# Fitting a minibinder to a ribonuclease P protein

Let's begin with a tyrosine. It sits on a helix of our target, the protein component of ribonuclease P from Microbacteriaceae, and its broad aromatic ring is a useful landmark. We will change a 63-residue helical minibinder one substitution at a time, comparing each variant with the current lead. Every structure here is computed, and every effect on binding is a judgment of a predicted interface, not a measurement.

Here is the target: MLDKRHRITSAADYKYAVRRGRRSAGGSTVSYFYKNPNGGKPRFGFIVAKTVGNAVTRNRVRRRLKAICHQILTGELGVRGSFSGLDLVIRALPSAADASFDDLRSDVARAVRKAVA

And here is the starting binder: QSALEIVAAEALDVFQAEGVRSEDVRRLLGRSFDVAEQRGLDDLDEEEIKEIAEAVYQEFANQ

Here is the predicted structure of the unmutated complex.
């Protein structure tokens, strides 16, 4: 479960990640990310627009992305490195509706590998 | 789902419907966050968020 302490809650921080952060585009998602050099808990945000599908579909995609982000926190994602200071905003593409969990996880892992490299 | 995530999703829907180019989307999302915060994130409902996104788009389109 993704604790509220790991959610981006400031408009300024969301804006910074989206506007000034690095970008990683995959088949099912686009990720925007920034690592604050001062550190801090990793935090996550999710953008799932109506082009992804109906409310049931959007909620399912949201749940899967949250689960993947939880795997970052637990180490289950398998990416080595420090996640200190990470703000990661994940935007679902319309193809996310039909993507497998592994497809979504692969996209996010790619972004996370770039962030910690 | 946080208010910021709702703002971003609704704004993206408006920008995509209006054909905003991908390089401009990041700037307009940023502006949408600014306006939403000025209005009070805790007080916004879905219709008010759509109004913000539409206003941000019109601001952009009139430049």

Our landmark is the target's Tyr14. The starting binder is our first lead, although it cannot be placed on the target with any certainty.

## Round 1: L29F

We set the L29F variant against the current lead, and its predicted binding is weaker. A leucine in the binder's second helix becomes a larger, stiffer phenylalanine. Neither version has a reliable placement, so contacts cannot tell us why. We keep the leucine.

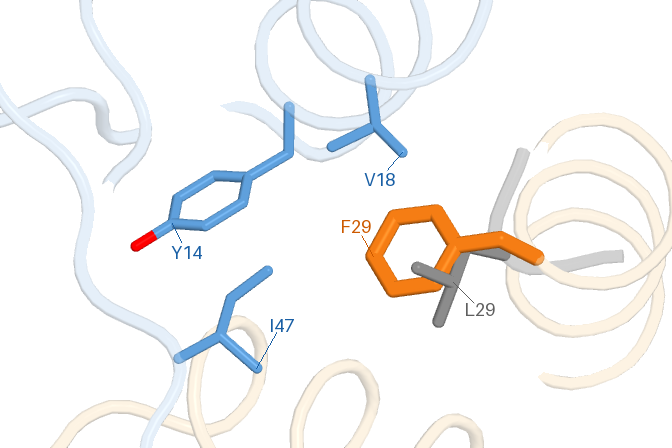
Here is L29F with the target's Tyr14, Val18 and Ile47, showing the old side chain in gray, the new one in orange and the target's residues in blue. Only one of the repeated predictions is pictured each time, with dashes for its possible hydrogen bonds; only those that persist from model to model count as bonds in the text.

## Round 2: A8F

Variant A8F behaves as a poorer binder in the prediction. In the binder's first helix, a methyl group gives way to an aromatic side chain. There may be no room for it, but without a dependable pose before or after, that is a guess. The alanine stays.

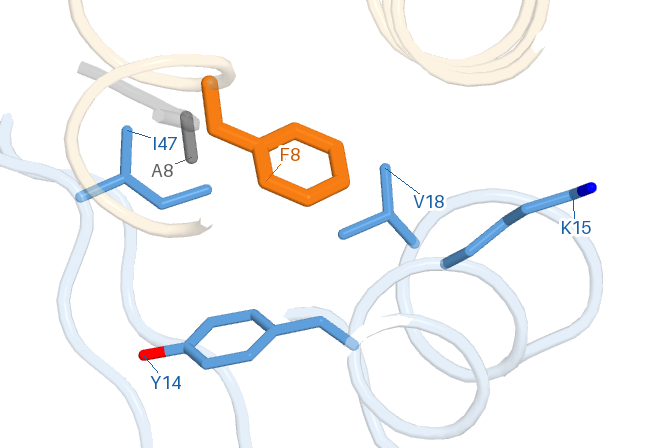
A8F appears with the target's Tyr14, Lys15, Val18 and Ile47.

## Round 3: L4A

Our note on L4A reads: predicted to be a better binder. With this first-helix leucine trimmed, the binder takes up a credible pose, and its new Ala4 rests against the target's Ala11 and Tyr14. We can infer that a small side chain lets the helix approach where leucine holds it off. This variant becomes the current lead.

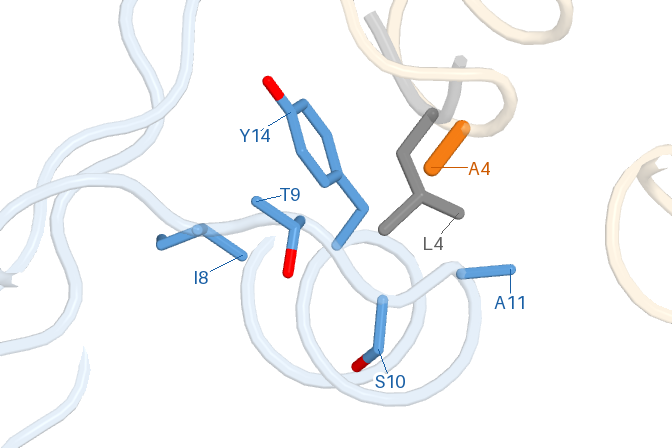
We see L4A beside the target's Ile8, Thr9, Ser10, Ala11 and Tyr14.

## Round 4: D34N

There is reason to expect that D34N makes binding far weaker. Asp34, in the binder's second helix, forms salt bridges with the target's Lys15 and Arg19. Asparagine has nearly the same shape but no charge, and with it the whole placement becomes uncertain. The negative charge seems to be what matters, and we retain it.

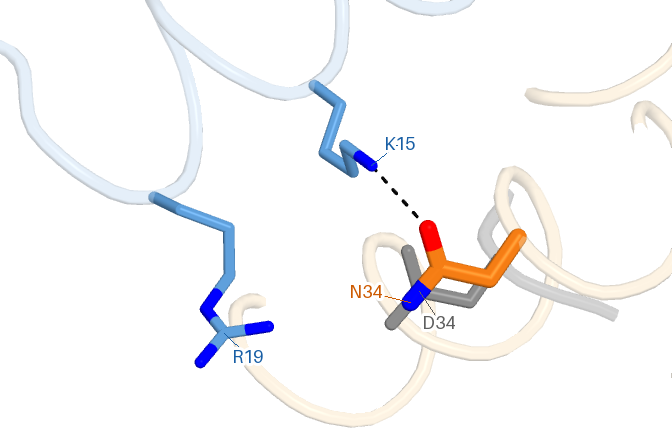
D34N is drawn with the target's Lys15 and Arg19.

## Round 5: F33L

Compared with the current lead, F33L has far stronger predicted binding. At this second-helix position, both side chains lie against the target's Ala11, Tyr14 and Lys15. Leucine probably fits that patch more comfortably while staying hydrophobic.

The neighbours shift too. The binder's Arg26 gains a hydrogen bond to the backbone of target Arg19, and binder Asp34 settles against target Lys15 while losing its bridge to Arg19. Binder Glu37 gives up its bridge to Lys15 and its hydrogen bond to the backbone of target Ala12. We carry F33L forward alongside L4A.

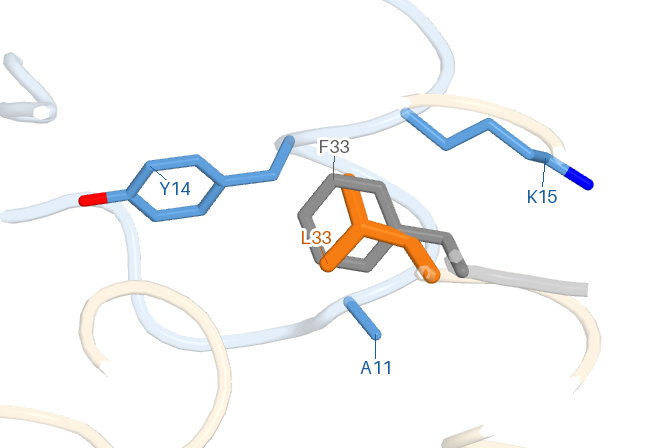
This view shows F33L with the target's Ala11, Tyr14 and Lys15.

## Round 6: E46W

Variant E46W is modelled as a severely compromised binder. Glu46, in the binder's third helix, makes a salt bridge with the target's Lys50. Tryptophan removes the charge and adds a large ring system, and the complex no longer has a trustworthy pose. Either change could be responsible. We keep the glutamate.

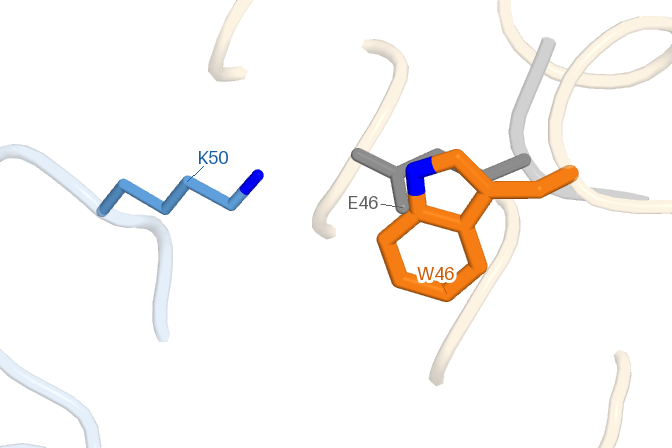
E46W is shown with the target's Lys50.

## Round 7: L12E

For L12E, the computed verdict is a much worse binder. Leu12, in the binder's first helix, nestles against the target's Ile47, Ala49 and Arg91. Glutamate still touches Ala49 and Arg91, even forming a salt bridge with the arginine, but loses Ile47.

Elsewhere, binder Glu10 pairs with target Lys50 and binder Val25 meets Arg91, while the binder's Gln16, Arg26 and Leu29 lose contacts with the target's Thr51, Arg19 and Val18, respectively. New salt bridges apparently cannot repay the disturbed fit, so leucine stays.

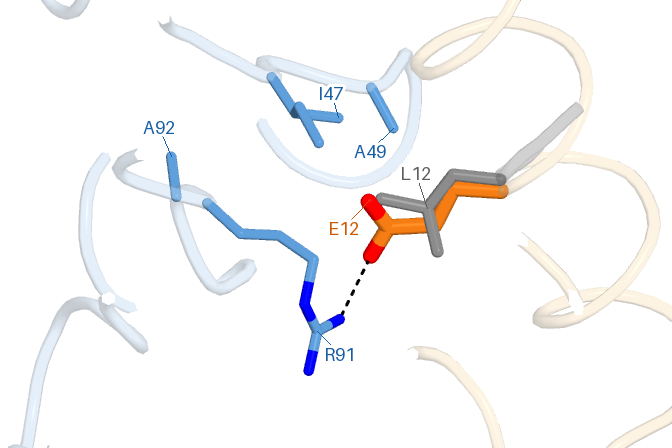
Here is L12E among the target's Ile47, Ala49, Arg91 and Ala92.

## Round 8: L33D

We expect L33D to weaken binding greatly. The binder's Leu33 covers the target's Ala11, Tyr14 and Lys15, whereas aspartate leaves no convincing pose. Despite the lysine, this patch seems to need a nonpolar partner, and burying a charge costs favorable interactions with water. We keep Leu33.

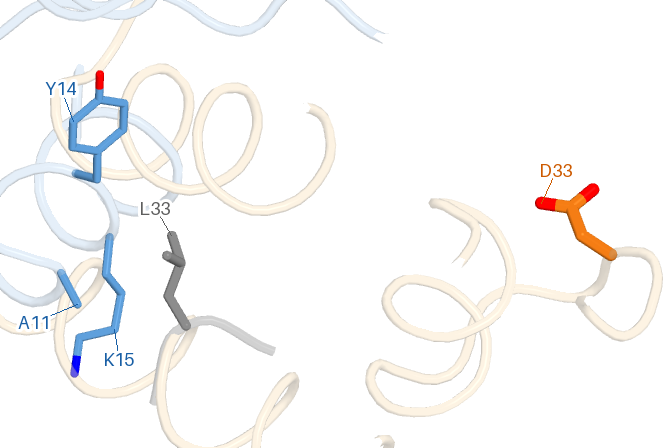
The L33D variant is laid onto the earlier design's pose, with the target's Ala11, Tyr14 and Lys15.

## Round 9: E46M

Set against the current lead, E46M is inferior in predicted binding. The binder's salt bridge to target Lys50 disappears, and methionine finds no lasting contact in its place. Both a flexible and a rigid uncharged replacement now fall short, which suggests that the charge itself is useful. Glutamate remains.

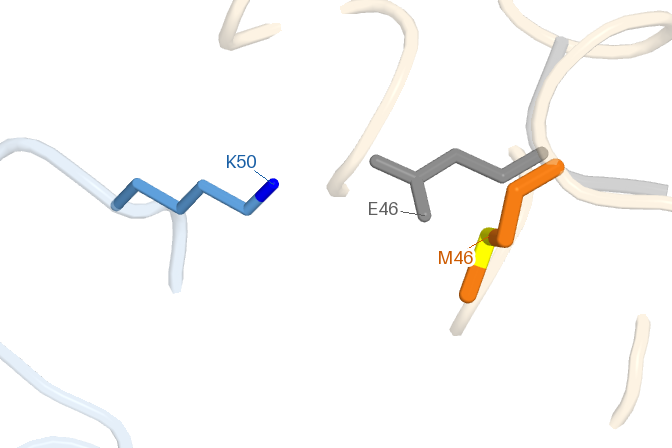
E46M appears with the target's Lys50.

## Round 10: S22E

Variant S22E behaves as an improved binder in the prediction. Ser22, in the binder's second helix, only grazes the target's Arg23 and Arg91. The longer glutamate forms salt bridges with both, lies along Arg23 and hydrogen-bonds to target Tyr32. Reach and charge together appear to outweigh the loss of the hydrogen bond from binder Arg26 to the backbone of target Arg19. S22E joins the current lead.

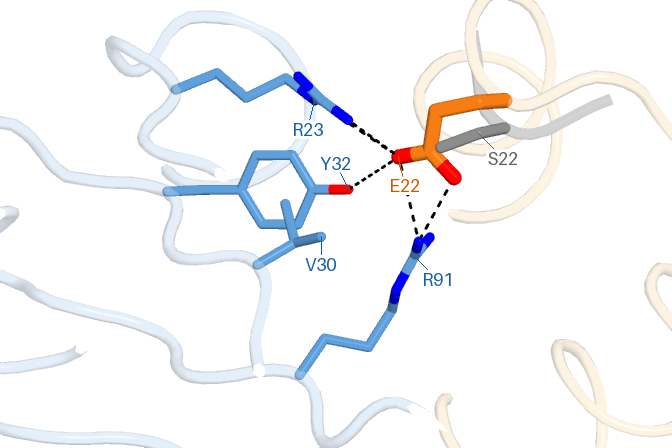
We see S22E with the target's Arg23, Val30, Tyr32 and Arg91.

## Round 11: R31A

The prediction marks R31A as probably a neutral change. Arg31, in the binder's second helix, merely brushes the target's Arg19, and alanine makes no consistent contact. There seems to be little to lose here, and the current lead stays as it is.

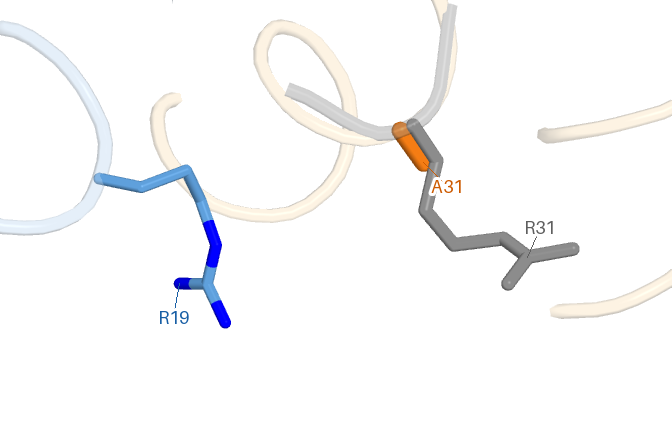
R31A is drawn with the target's Arg19.

## Round 12: R26P

There are grounds to expect that R26P strengthens binding. In the current lead, binder Arg26 hydrogen-bonds to the backbone of the target's Val18 and Gly21 and leans on its Val18 and Tyr32. Proline keeps only the nonpolar contact with Val18, so the contacts alone do not explain the gain.

Proline often disrupts helices, but this early in the second helix it might steady the local shape. Removing a positive charge near the target's arginines might also help. We carry R26P forward.

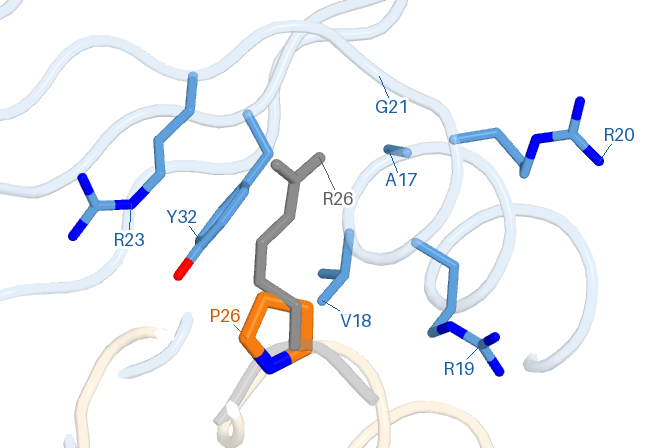
This view shows R26P with target residues including Val18, Arg19, Gly21, Arg23 and Tyr32.

## Round 13: G30S

When we compare G30S with the current lead, its computed binding is weaker. Gly30, in the binder's second helix, scarcely meets the target's Lys15 and Arg19. Serine presses against Arg19, and binder Pro26 gains contact with target Tyr32. These additions do not account for the decline, though the space may be too tight for serine. We keep glycine.

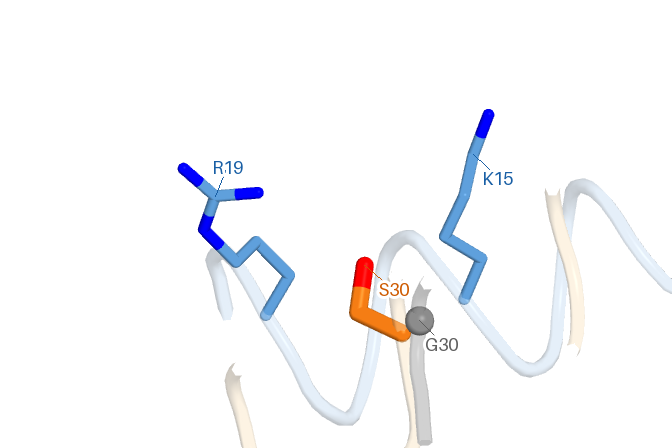
G30S is shown with the target's Lys15 and Arg19.

## Round 14: L41I

Variant L41I is modelled as roughly equivalent to the current lead. Leu41, in a binder loop, sits against the target's Ala11. Isoleucine only skims that alanine, and binder Glu37 loses its contact there too. Some loosening at this spot seems tolerable, but with no gain, leucine stays.

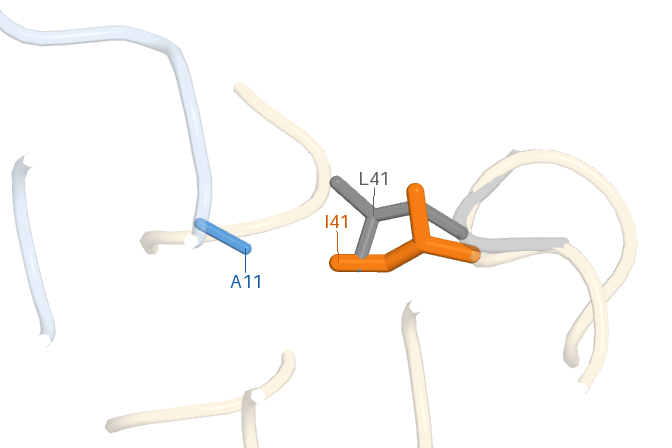
Here is L41I with the target's Ala11.

## Round 15: E5Q

Our note on E5Q reads: predicted to bind far worse. Glu5, in the binder's first helix, lies against the target's Phe46 and forms a salt bridge with its Arg62. Glutamine preserves the Phe46 contact but loses the bridge. Because the shapes are so similar, charge is the likely explanation. We retain glutamate.

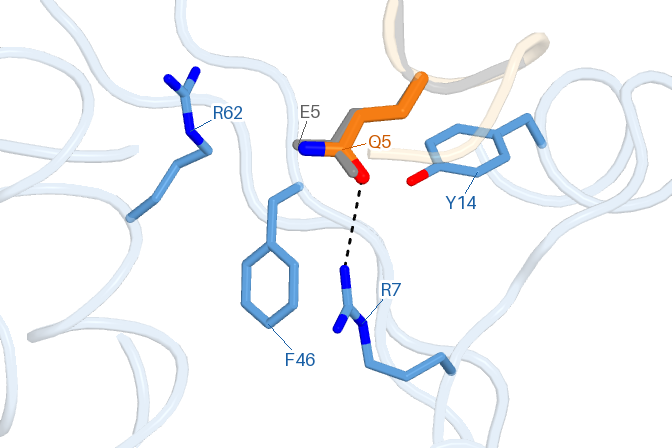
E5Q appears with the target's Arg7, Tyr14, Phe46 and Arg62.

## Round 16: A4S

We expect A4S to leave binding about the same. The binder's Ala4 touches the target's Ala11 and Tyr14. Serine stays against the tyrosine and hydrogen-bonds to the backbone of target Thr9 and Ala11, while binder Glu5 gains a salt bridge with target Arg7. These bonds may only repay the cost of taking polar groups out of water. We keep alanine.

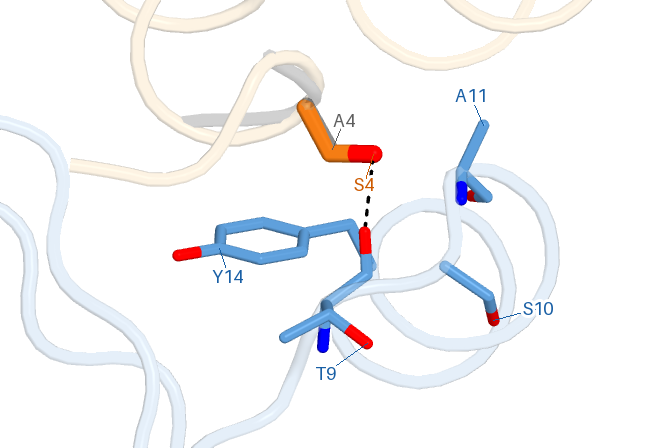
We see A4S with the target's Thr9, Ser10, Ala11 and Tyr14.

## Round 17: L41F

Set beside the current lead, L41F has poorer predicted binding. Phenylalanine in this binder loop contacts target Ala11, as leucine does, and binder Glu5 gains a bridge to target Arg7. Nothing in those contacts explains the loss. Since isoleucine is tolerated, the ring's bulk is a possible cause. Leucine stays.

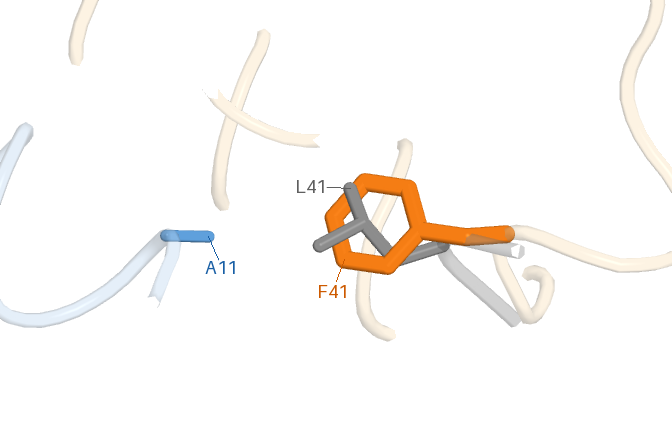
L41F is drawn with the target's Ala11.

## What this target wants

The best design overall carries L4A, S22E, R26P and F33L, and is predicted to bind far better than the start, with a confidently modelled interface.

Here is its sequence: QSAAEIVAAEALDVFQAEGVREEDVPRLLGRSLDVAEQRGLDDLDEEEIKEIAEAVYQEFANQ

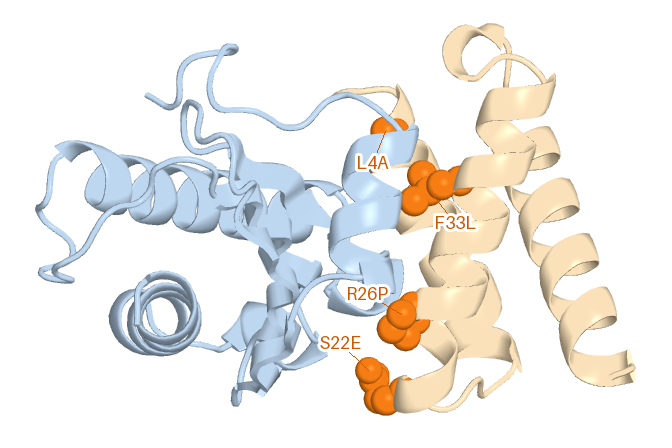
The whole final complex shows the target in pale blue and the binder in pale orange, with orange spheres marking the side chains that differ from the start.

The predictions favor a nonpolar center built from modest side chains. Against the target's Tyr14, that means a small alanine or serine at binder position 4 and leucine at 33. They also favor the binder's Ala8 beside target Ile47, its Leu12 against target Ala49 and Arg91, and its Pro26 and Leu29 against target Val18. Binder position 30 does better as glycine than serine, while 41 accepts leucine or isoleucine.

Around that center, they favor acidic binder residues facing the target's positive charges: Glu5 toward Arg62, Glu22 toward Arg23 and Arg91, Asp34 toward Lys15, and Glu46 toward Lys50.

They argue against neutralizing those acids, putting acids at binder positions 12 or 33, or adding bulk with leucine at 4 or phenylalanine at 8, 29, 33 or 41. On this target, the predictions reward a compact fit in the middle and complementary charge around the edge.